Student: The target is a Cryptosporidium protein of the Pcc1 transcription factor family, possibly just one domain of it. Its sequence is MYTRKLPIIHKIDIDFVDNRIANIVKNSIEPDLNPVNNQICTKYLKVEGTHLLVTIESCDILVLRKSSNALYEMLILATKAIEEFRD

The starting antibody Fv is VH: EVQLVESGAEVKKPGSSVKVSCMASGGSSSNYDISWVRQAPGQGLEWMGGIDTLPRMRNYAQKFQGRVTITADASTSTVYMELSSLRSEDTAVYYCARLPLTLKGGLYYQYMDVWGQGTTVTVSS VL: QSALTQPASLSGSPGQSITISCSGSSSYINDDNSVSWYQQHPGKAPKLIIYDDSKRPSGVSDRLSGSKSGTTASLTISGLQAEDEADYYCSSDLLILAIVFGGGTKLTVL

Computed backbone of the complex, before any changes:
């Protein structure tokens, strides 16, 4: 029986140069994406072509905002790491 | 000083698509965050979506999901907004605006500090 | 139906102070997000006049001030002048690449 509010959903589309890079980024951040103790915010990743599709769900907009900011930082770090290890 | 210059006015038929360009100039950075805002005649401002060019991250307002596509060409410092399946109610002025992300206290903040001149799109039969 | 509520119109006389309100639920205005304000003269693009709730960009008159308390943001214009006659929009940064606007306030200076 669902007595709680429906989750608030935030979707982000990230376009990479190719499918391989999109999967590298997904694989680099996915293990740390949903810490075992965090049950109020859930993040999902899917690669479609060159796109990494991110879905973030929470019943609390403030949690959603903080989680989105944390994910953005992870994406920046992963993107920079790929640039550093290209060669 | 950063400036945003948009493409010229368009007249379109219902059911077609329009693609508006927004070219950034005068800045020293090739990375920019652009959002698109429209304004129908006599109406208020309506946020449509935005793009962050590093990473190339996009989001769209729910109302436009499935009809709007925002893309960027870093080599020309140009962002494009394409709106498909046009209707008469899509008649509006379309603005691009720079939307930098600023980190303070572990959170990112956004506001539109530089605006393009606007592109008038008229949808009529 | 805007997520942020502003009065549709306000008027004031030259030299007076006027305050434009912008209210929403705690989902739209809270301690973790920021409110910005935009001024739009007829036929012109909007112009940023307040950011981070209360800060002014370079070149914006110190007659304009912003504040936020609880779930309400306010724009105050002191010493009203004819040039202040414009439309004013509040906006909040809801999420990364997710912005909302108020419905706008038409300010008339009589």
């Amino acid at each position: 029986m669902y007595t709680r509010k429906l989750p608030i959903i935030h979707k982000i589309d990230i376009d990479f140069v190719d499918n391989r890079i999109a999967n590298i980024v997904k694989n680099s951040i996915e293990p740390d994406l949903n810490p075992v103790n965090n049950q109020i915010c859930t993040k999902y990743l899917k690669v479609e072509g060159t796109h990494l599709l991110v879905t973030i769900e929470s019943c609390d907009i403030l949690v959603l905002r903080k989680s989105s900011n944390a994910l953005y930082e992870m994406l920046i770090l992963a993107t920079k790491a790929i640039e550093e290890f290209r060669d | 000083e950063v400036q945003l210059v948009e493409s010229g006015a368009e007249v379109k038929k219902p059911g077609s698509s329009v693609k508006v360009s927004c070219m950034a100039s005068g800045g020293s950075s090739s990375n920019y965050d652009i959002s698109w805002v429209r304004q129908a005649p006599g109406q208020g401002l309506e946020w449509m979506g935005g793009i962050d060019t590093l990473p190339r991250m996009r989001n769209y307002a729910q109302k436009f999901q499935g009809r709007v596509t925002i893309t960027a060409d870093a080599s020309t410092s140009t962002v494009y907004m394409e709106l498909s399946s046009l209707r008469s109610e899509d008649t509006a002025v379309y603005y691009c605006a720079r939307l930098p992300l600023t980190l303070k206290g572990g959170l990112y903040y956004q506001y539109m500090d530089v605006w393009g001149q606007g592109t008038t799109v008229t949808v009529s039969s | 139906q805007s997520a942020l509520t502003q009065p549709a119109s306000l008027s004031g006389s030259p030299g007076q102070s006027i305050t434009i309100s912008c209210s929403g639920s705690s989902s739209y205005i809270n301690d973790d997000n920021s409110v910005s304000w935009y001024q739009q003269h007829p036929g012109k693009a909007p112009k940023l006049i307040i950011y981070d709730d209360s800060k002014r960009p370079s070149g914006v008159s110190d007659r304009l001030s912003g504040s936020k308390s609880g779930t309400t943001a306010s724009l105050t214009i002191s010493g009203l002048q004819a040039e202040d006659e414009a439309d004013y929009y509040c906006s909040s940064d809801l999420l990364i690449l997710a912005i909302v606007f108020g419905g706008g306030t038409k300010l008339t200076v009589l």

Where is the site?

Tutor: It spans a helical face, from I61 to E83, and a neighbouring strand, from I8 to D15. Target residues have no prefix, while antibody residues carry H: for heavy or L: for light, numbered sequentially along each chain. Every structure and binding outcome here is computed, not measured. Each variant is compared with the reference, the best design so far.

Student: What about L to Y at position H:54 with P to V at position H:55? Both old residues only graze Y72 and T79, the proline also I14 and L75.

Tutor: The pair is predicted to strengthen binding and becomes the reference. H:Y54 lies against T79 and hydrogen-bonds to E83, while H:V55 meets Y72, L75 and I76. The loop probably fits the helix more closely, though the swaps share the credit.

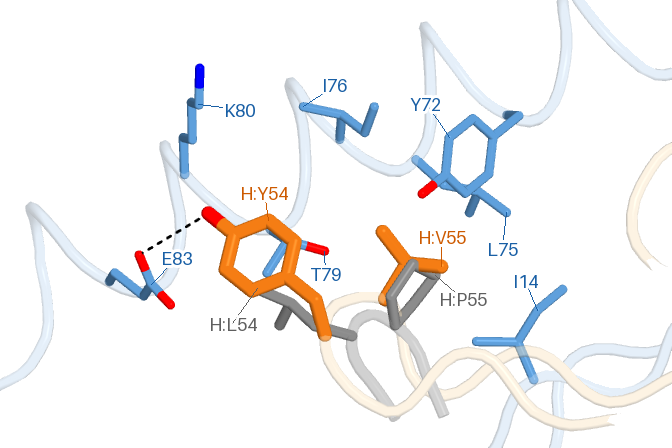
L to Y at H:54 and P to V at H:55 near Y72, L75, I76, T79 and E83, with old side chains gray, new ones orange and target residues blue. Throughout, dashed lines are the polar contacts of just the one model drawn; a bond that most other predictions lack is treated as absent in the text.

Student: And S to M at position L:26, where serine brushes I61?

Tutor: Predicted binding is about the same, so the reference stays. Methionine only skims L62, apparently too peripheral to matter.

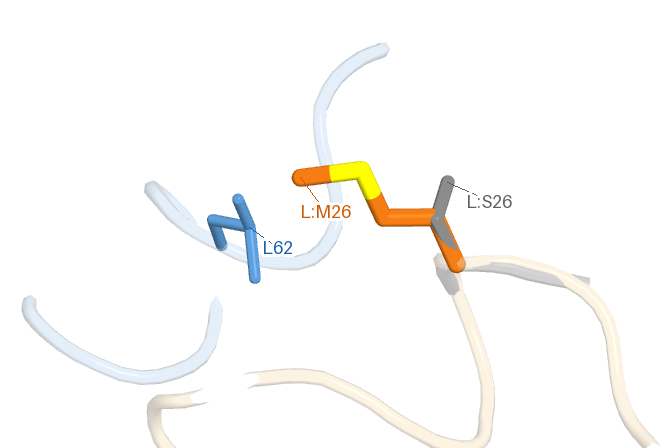
S to M at L:26, with L62.

Student: Take Y to G at position H:54 and I to S at position L:96. The tyrosine touches T79 and E83, the isoleucine S68, N69 and Y72.

Tutor: That is predicted to weaken binding greatly, leaving no reliable pose to inspect. Shrinking both side chains presumably removes too much contact surface.

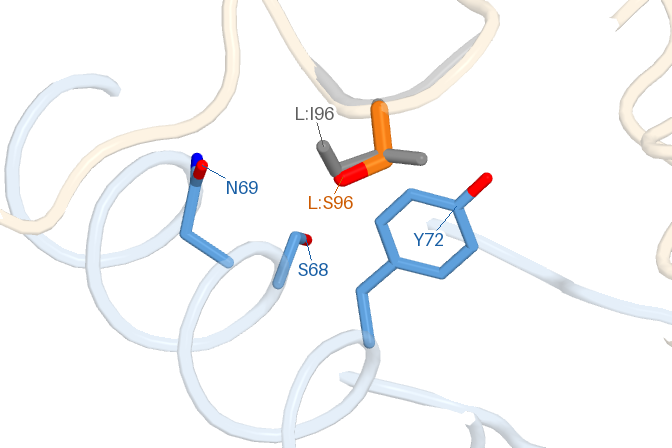
I to S at L:96, with S68, N69 and Y72.

Student: What of A to L at position L:98, which has no consistent target contact?

Tutor: Predicted binding hardly moves, and the swap is not kept. Leucine finds no lasting contact either.

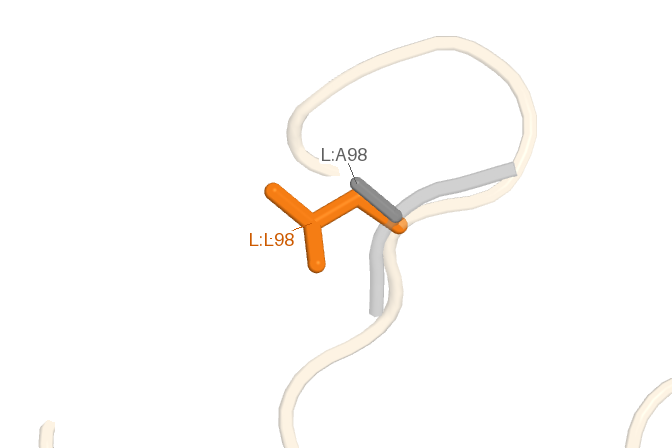
A to L at L:98, with no target residue close enough to draw.

Student: Suppose we combine Y to L at position H:54, Y to F at position H:108 and D to S at position L:32. H:Y54 contacts T79 and E83. H:Y108 touches Y72 and E73, L:D32 touches L62, and both make backbone hydrogen bonds with R65, H:Y108 also with N69.

Tutor: This variant is predicted to weaken binding. H:L54 touches I76 without the E83 bond, H:F108 shifts toward R65 and N69, and L:S32 lets go of L62. Any of these could contribute.

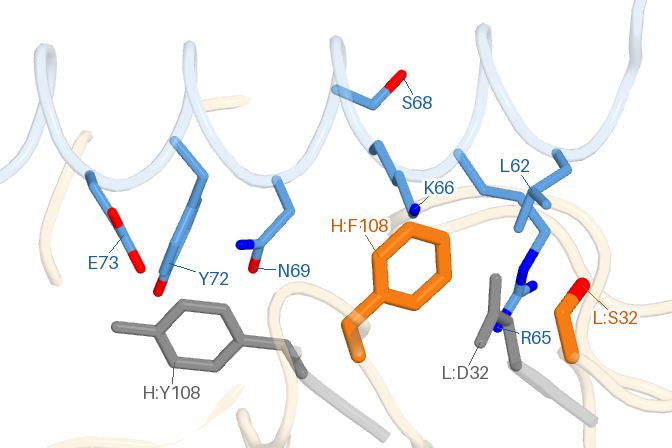
Y to F at H:108 and D to S at L:32, with L62, R65, N69, Y72 and E73.

Student: How about N to E at position L:33, where asparagine just reaches R65?

Tutor: Predicted binding is essentially unchanged, so we keep the reference. Glutamate forms a salt bridge with R65, but L:D32 loses its backbone hydrogen bond there and L:I96 its bond with S68. Gains and losses may cancel.

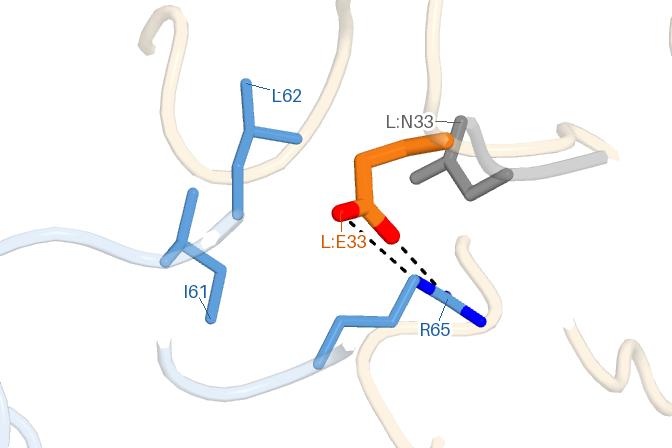
N to E at L:33, with I61, L62 and R65.

Student: Consider N to R at position H:59 and Y to D at position H:109. The asparagine touches and hydrogen-bonds to the target's H10, and the tyrosine grazes R65.

Tutor: Together they are predicted to weaken binding sharply, and no dependable pose emerges. Arginine may be too long beside the strand, but either swap could be responsible.

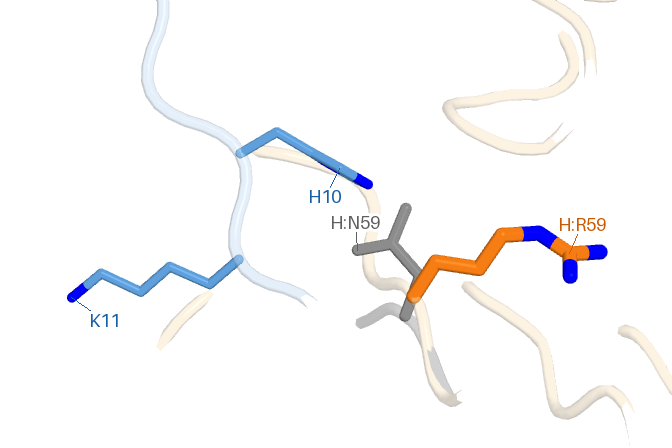
N to R at H:59, with the target's H10 and K11.

Student: What does Y to N at position H:54 do alone? The tyrosine rests on T79 and bonds to E83.

Tutor: It is predicted to weaken binding. Asparagine scarcely reaches T79 and misses E83. Polarity alone seems insufficient: tyrosine offers both a broad ring and a hydroxyl far from the backbone.

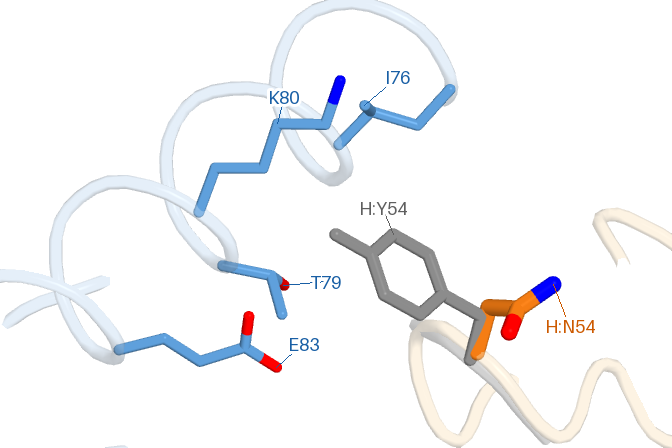
Y to N at H:54, with I76, T79, K80 and E83.

Student: And L to G at position L:95? That leucine sits against the target's H10, L64, R65 and S68.

Tutor: This swap is predicted to strengthen binding greatly, giving a new reference. Glycine makes only faint contact, but H:L107 gains K66, H:Y109 settles against R65, and L:S27 hydrogen-bonds to the C59 backbone, though some other contacts go. Perhaps leucine crowds the site, or glycine lets the loop bend more comfortably.

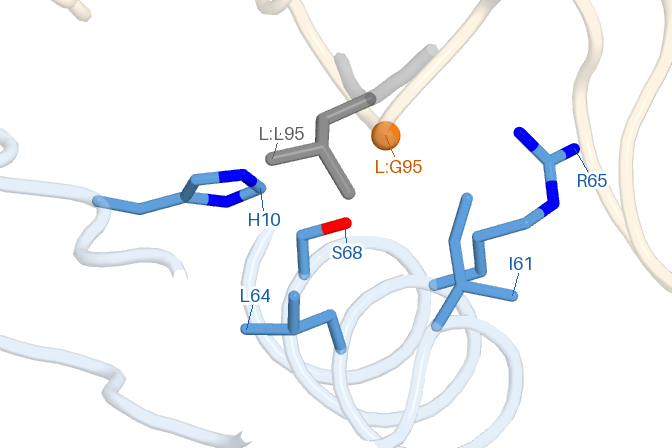
L to G at L:95, with the target's H10, I61, L64, R65 and S68.

Student: Now take V to L at position H:55, R to N at position H:56 and N to T at position L:33. The valine touches Y72, L75 and I76, the arginine has a salt bridge and hydrogen bond with D15, and the asparagine brushes I61 and R65.

Tutor: The combination is predicted to strengthen binding, and all three swaps enter the reference. H:L55 covers the same hydrophobic patch, H:N56 pairs with D15 backbone to backbone, and L:T33 rests against I61. Both H:56 and H:58 lose their salt bridges with D15, so those seem dispensable. No swap can be credited individually.

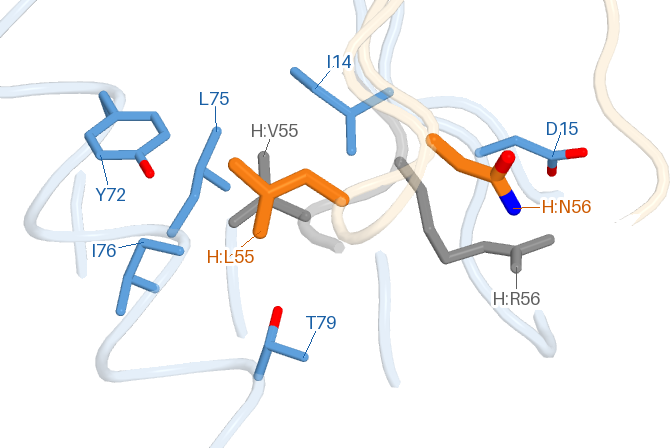
V to L at H:55 and R to N at H:56, with D15, Y72, L75 and I76.

Student: What about Y to R at position H:54, Y to R at position H:109 and G to L at position L:95? H:Y54 now contacts I76, T79 and E83, H:Y109 lies against R65, and the glycine skims I61, R65 and S68.

Tutor: They are predicted to weaken binding severely. H:R54 only grazes I76, H:R109 brings positive charge close to R65, and L:L95 again meets the target's H10, L64 and R65. Repulsion, lost contact and restoring the less favored leucine could all play a part.

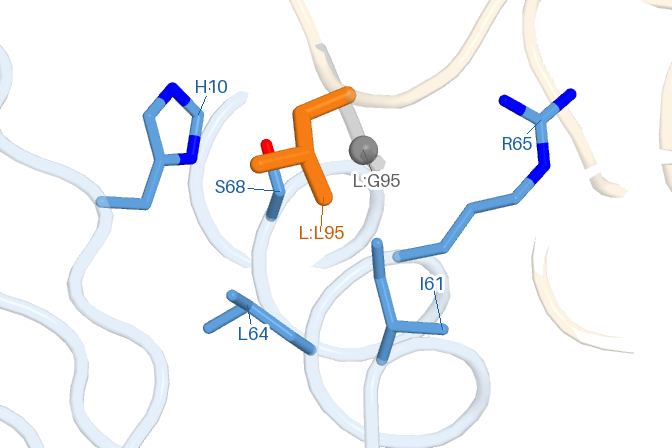
G to L at L:95, with the target's H10, I61, L64, R65 and S68.

Student: Suppose we make L to I at position H:55, N to R at position H:56 and Y to F at position H:108. The old residues contact Y72, L75 and I76; the D15 backbone; and R65, N69 and Y72, respectively.

Tutor: The set is predicted to weaken binding. H:I55 and H:F108 keep the same partners, and H:R56 regains the D15 salt bridge. Elsewhere H:Y54 loses I76 and L:L94 loses I61, suggesting a shift in fit, but the contacts give no clear cause.

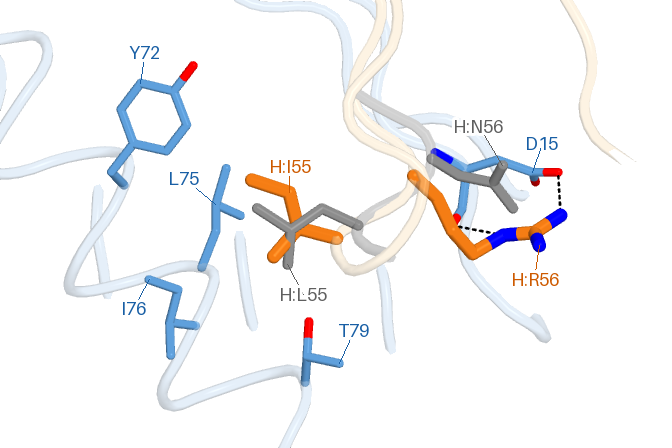
L to I at H:55 and N to R at H:56, with D15, Y72, L75 and I76.

Student: And Y to T at position H:54, N to R at position H:56 and L to V at position H:101? The tyrosine touches I76, T79 and E83, the asparagine the D15 backbone, and the leucine Y72.

Tutor: These are predicted to weaken binding substantially. H:T54 has no lasting contact, although H:R56 bridges to D15 and H:V101 still touches Y72. H:L107 also leaves R65 and K66. Losing the tyrosine plausibly accounts for part of the drop.

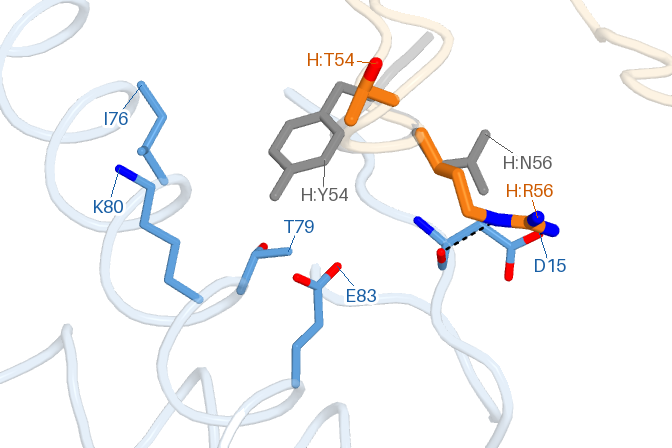
Y to T at H:54 and N to R at H:56, with D15, I76, T79 and E83.

Student: What happens with just L to Q at position H:101, where leucine leans on Y72?

Tutor: Glutamine is predicted to weaken binding. It makes only glancing contact with Y72, whose aromatic ring probably suits a nonpolar neighbour better than an amide.

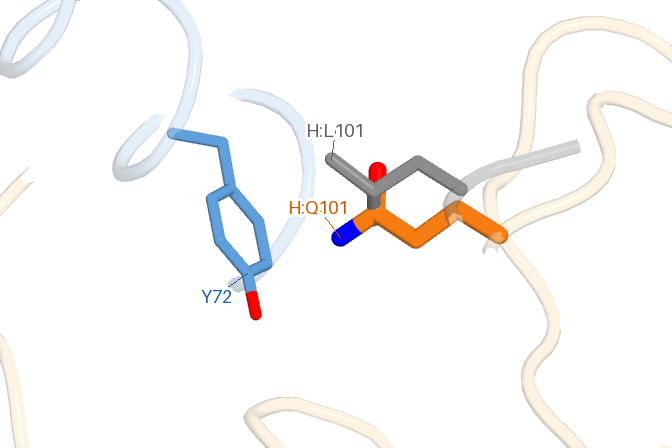
L to Q at H:101, with Y72.

Student: Consider Y to N at position H:54 with R to T at position H:58. The tyrosine contacts I76, T79 and E83, and the arginine pairs its backbone with that of D13.

Tutor: The pair is predicted to weaken binding drastically, with no trustworthy pose. Asparagine at H:54 is already unfavorable alone in an earlier reference. Threonine may add to the cost, but its share is unknown.

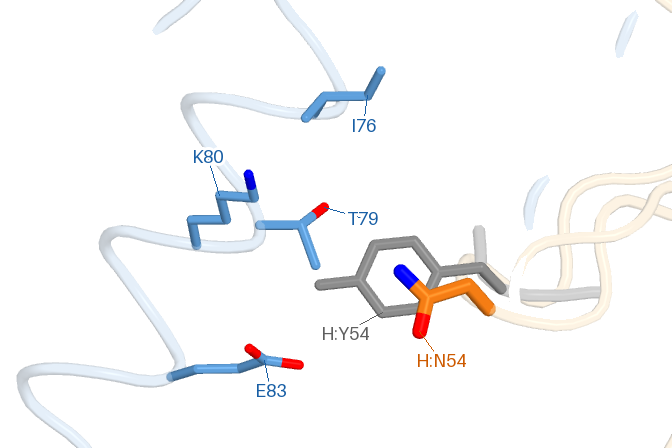
Y to N at H:54, with I76, T79, K80 and E83.

Student: How about Y to L at position H:54, I to V at position L:96 and A to V at position L:98? The tyrosine meets I76, T79 and E83, the isoleucine S68, N69 and Y72, and the alanine just brushes the target's H10.

Tutor: This combination is predicted to weaken binding. H:L54 retains only I76, and L:V96 no longer reaches N69. L:V98 rests against the target's H10, apparently without making up for those losses.

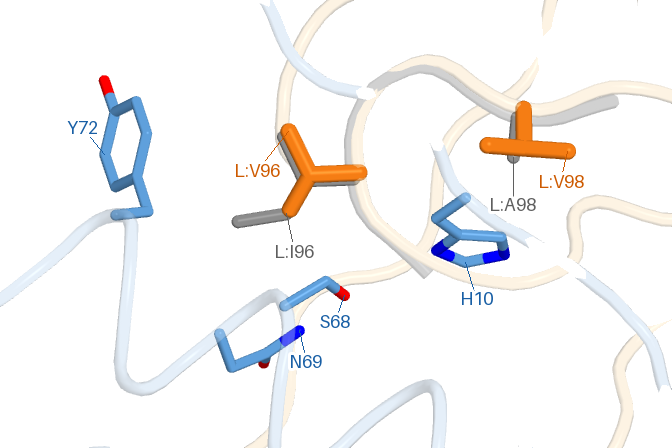
I to V at L:96 and A to V at L:98, with the target's H10, S68, N69 and Y72.

Student: And T to I at position L:33, where threonine touches I61?

Tutor: That swap is predicted to weaken binding greatly. Isoleucine still touches I61, but H:L107 loses R65, and the hydrogen bonds from L:S27 to C59 and H:N59 to K11 disappear. Replacing a hydroxyl with hydrophobic bulk may disturb the fit, although the local contact does not explain so large an effect.

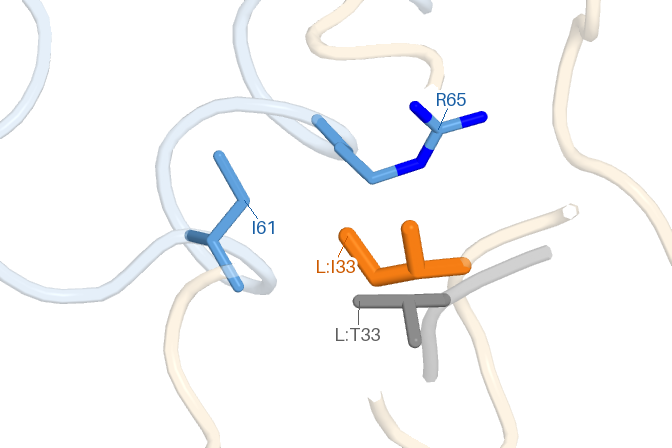
T to I at L:33, with I61 and R65.

Student: What of N to S at position H:56, R to L at position H:58 and L to M at position H:107? The first two pair with the backbones of D15 and D13, and the leucine lies against R65, K66 and N69.

Tutor: They are predicted to weaken binding by a wide margin. Yet both backbone pairings persist, H:L58 adds contact with D13, and H:M107 keeps the same partners. The contacts leave this result unexplained.

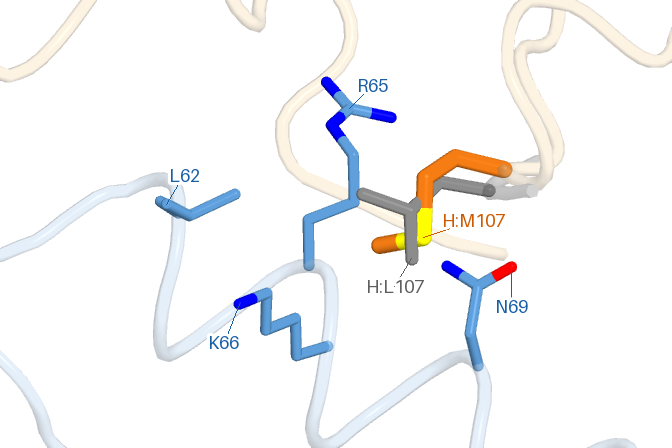
L to M at H:107, with L62, R65, K66 and N69.

Student: Which design comes out best overall?

Tutor: The standing reference, carrying H:Y54, H:L55, H:N56, L:T33 and L:G95. Its modelled interface is confident, and it is predicted to bind far more strongly than the start. Its sequence is VH: EVQLVESGAEVKKPGSSVKVSCMASGGSSSNYDISWVRQAPGQGLEWMGGIDTYLNMRNYAQKFQGRVTITADASTSTVYMELSSLRSEDTAVYYCARLPLTLKGGLYYQYMDVWGQGTTVTVSS VL: QSALTQPASLSGSPGQSITISCSGSSSYINDDTSVSWYQQHPGKAPKLIIYDDSKRPSGVSDRLSGSKSGTTASLTISGLQAEDEADYYCSSDLGILAIVFGGGTKLTVL

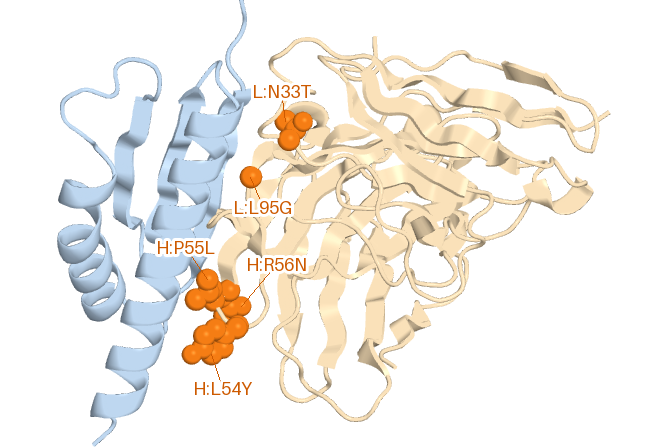
The whole final complex, with the target pale blue, the binder pale orange and side chains that differ from the start as orange spheres.

Student: So what does this target want from a binder?

Tutor: Along the helix, the predictions favor tyrosine at H:54, spanning I76 and T79 to bond with E83, and nonpolar side chains around Y72, as in H:L55, H:L101 and L:I96. Around R65, the best design places H:L107, H:Y108, H:Y109 and the acidic L:D32 and L:D93, though these are not tested singly. Along the strand, it pairs the backbones of H:N56 and H:R58 with D15 and D13, while H:M57 covers I12 and I14. The predictions also favor leaving room, with glycine at L:95 and a small polar residue such as threonine at L:33.

They argue against replacing H:Y54, putting glutamine at H:101, leucine at L:95 or isoleucine at L:33, and, less certainly, placing positive charge beside R65. An added salt bridge to D15 or R65 brings no predicted gain in these variants, so the fit of the whole interface seems to matter more.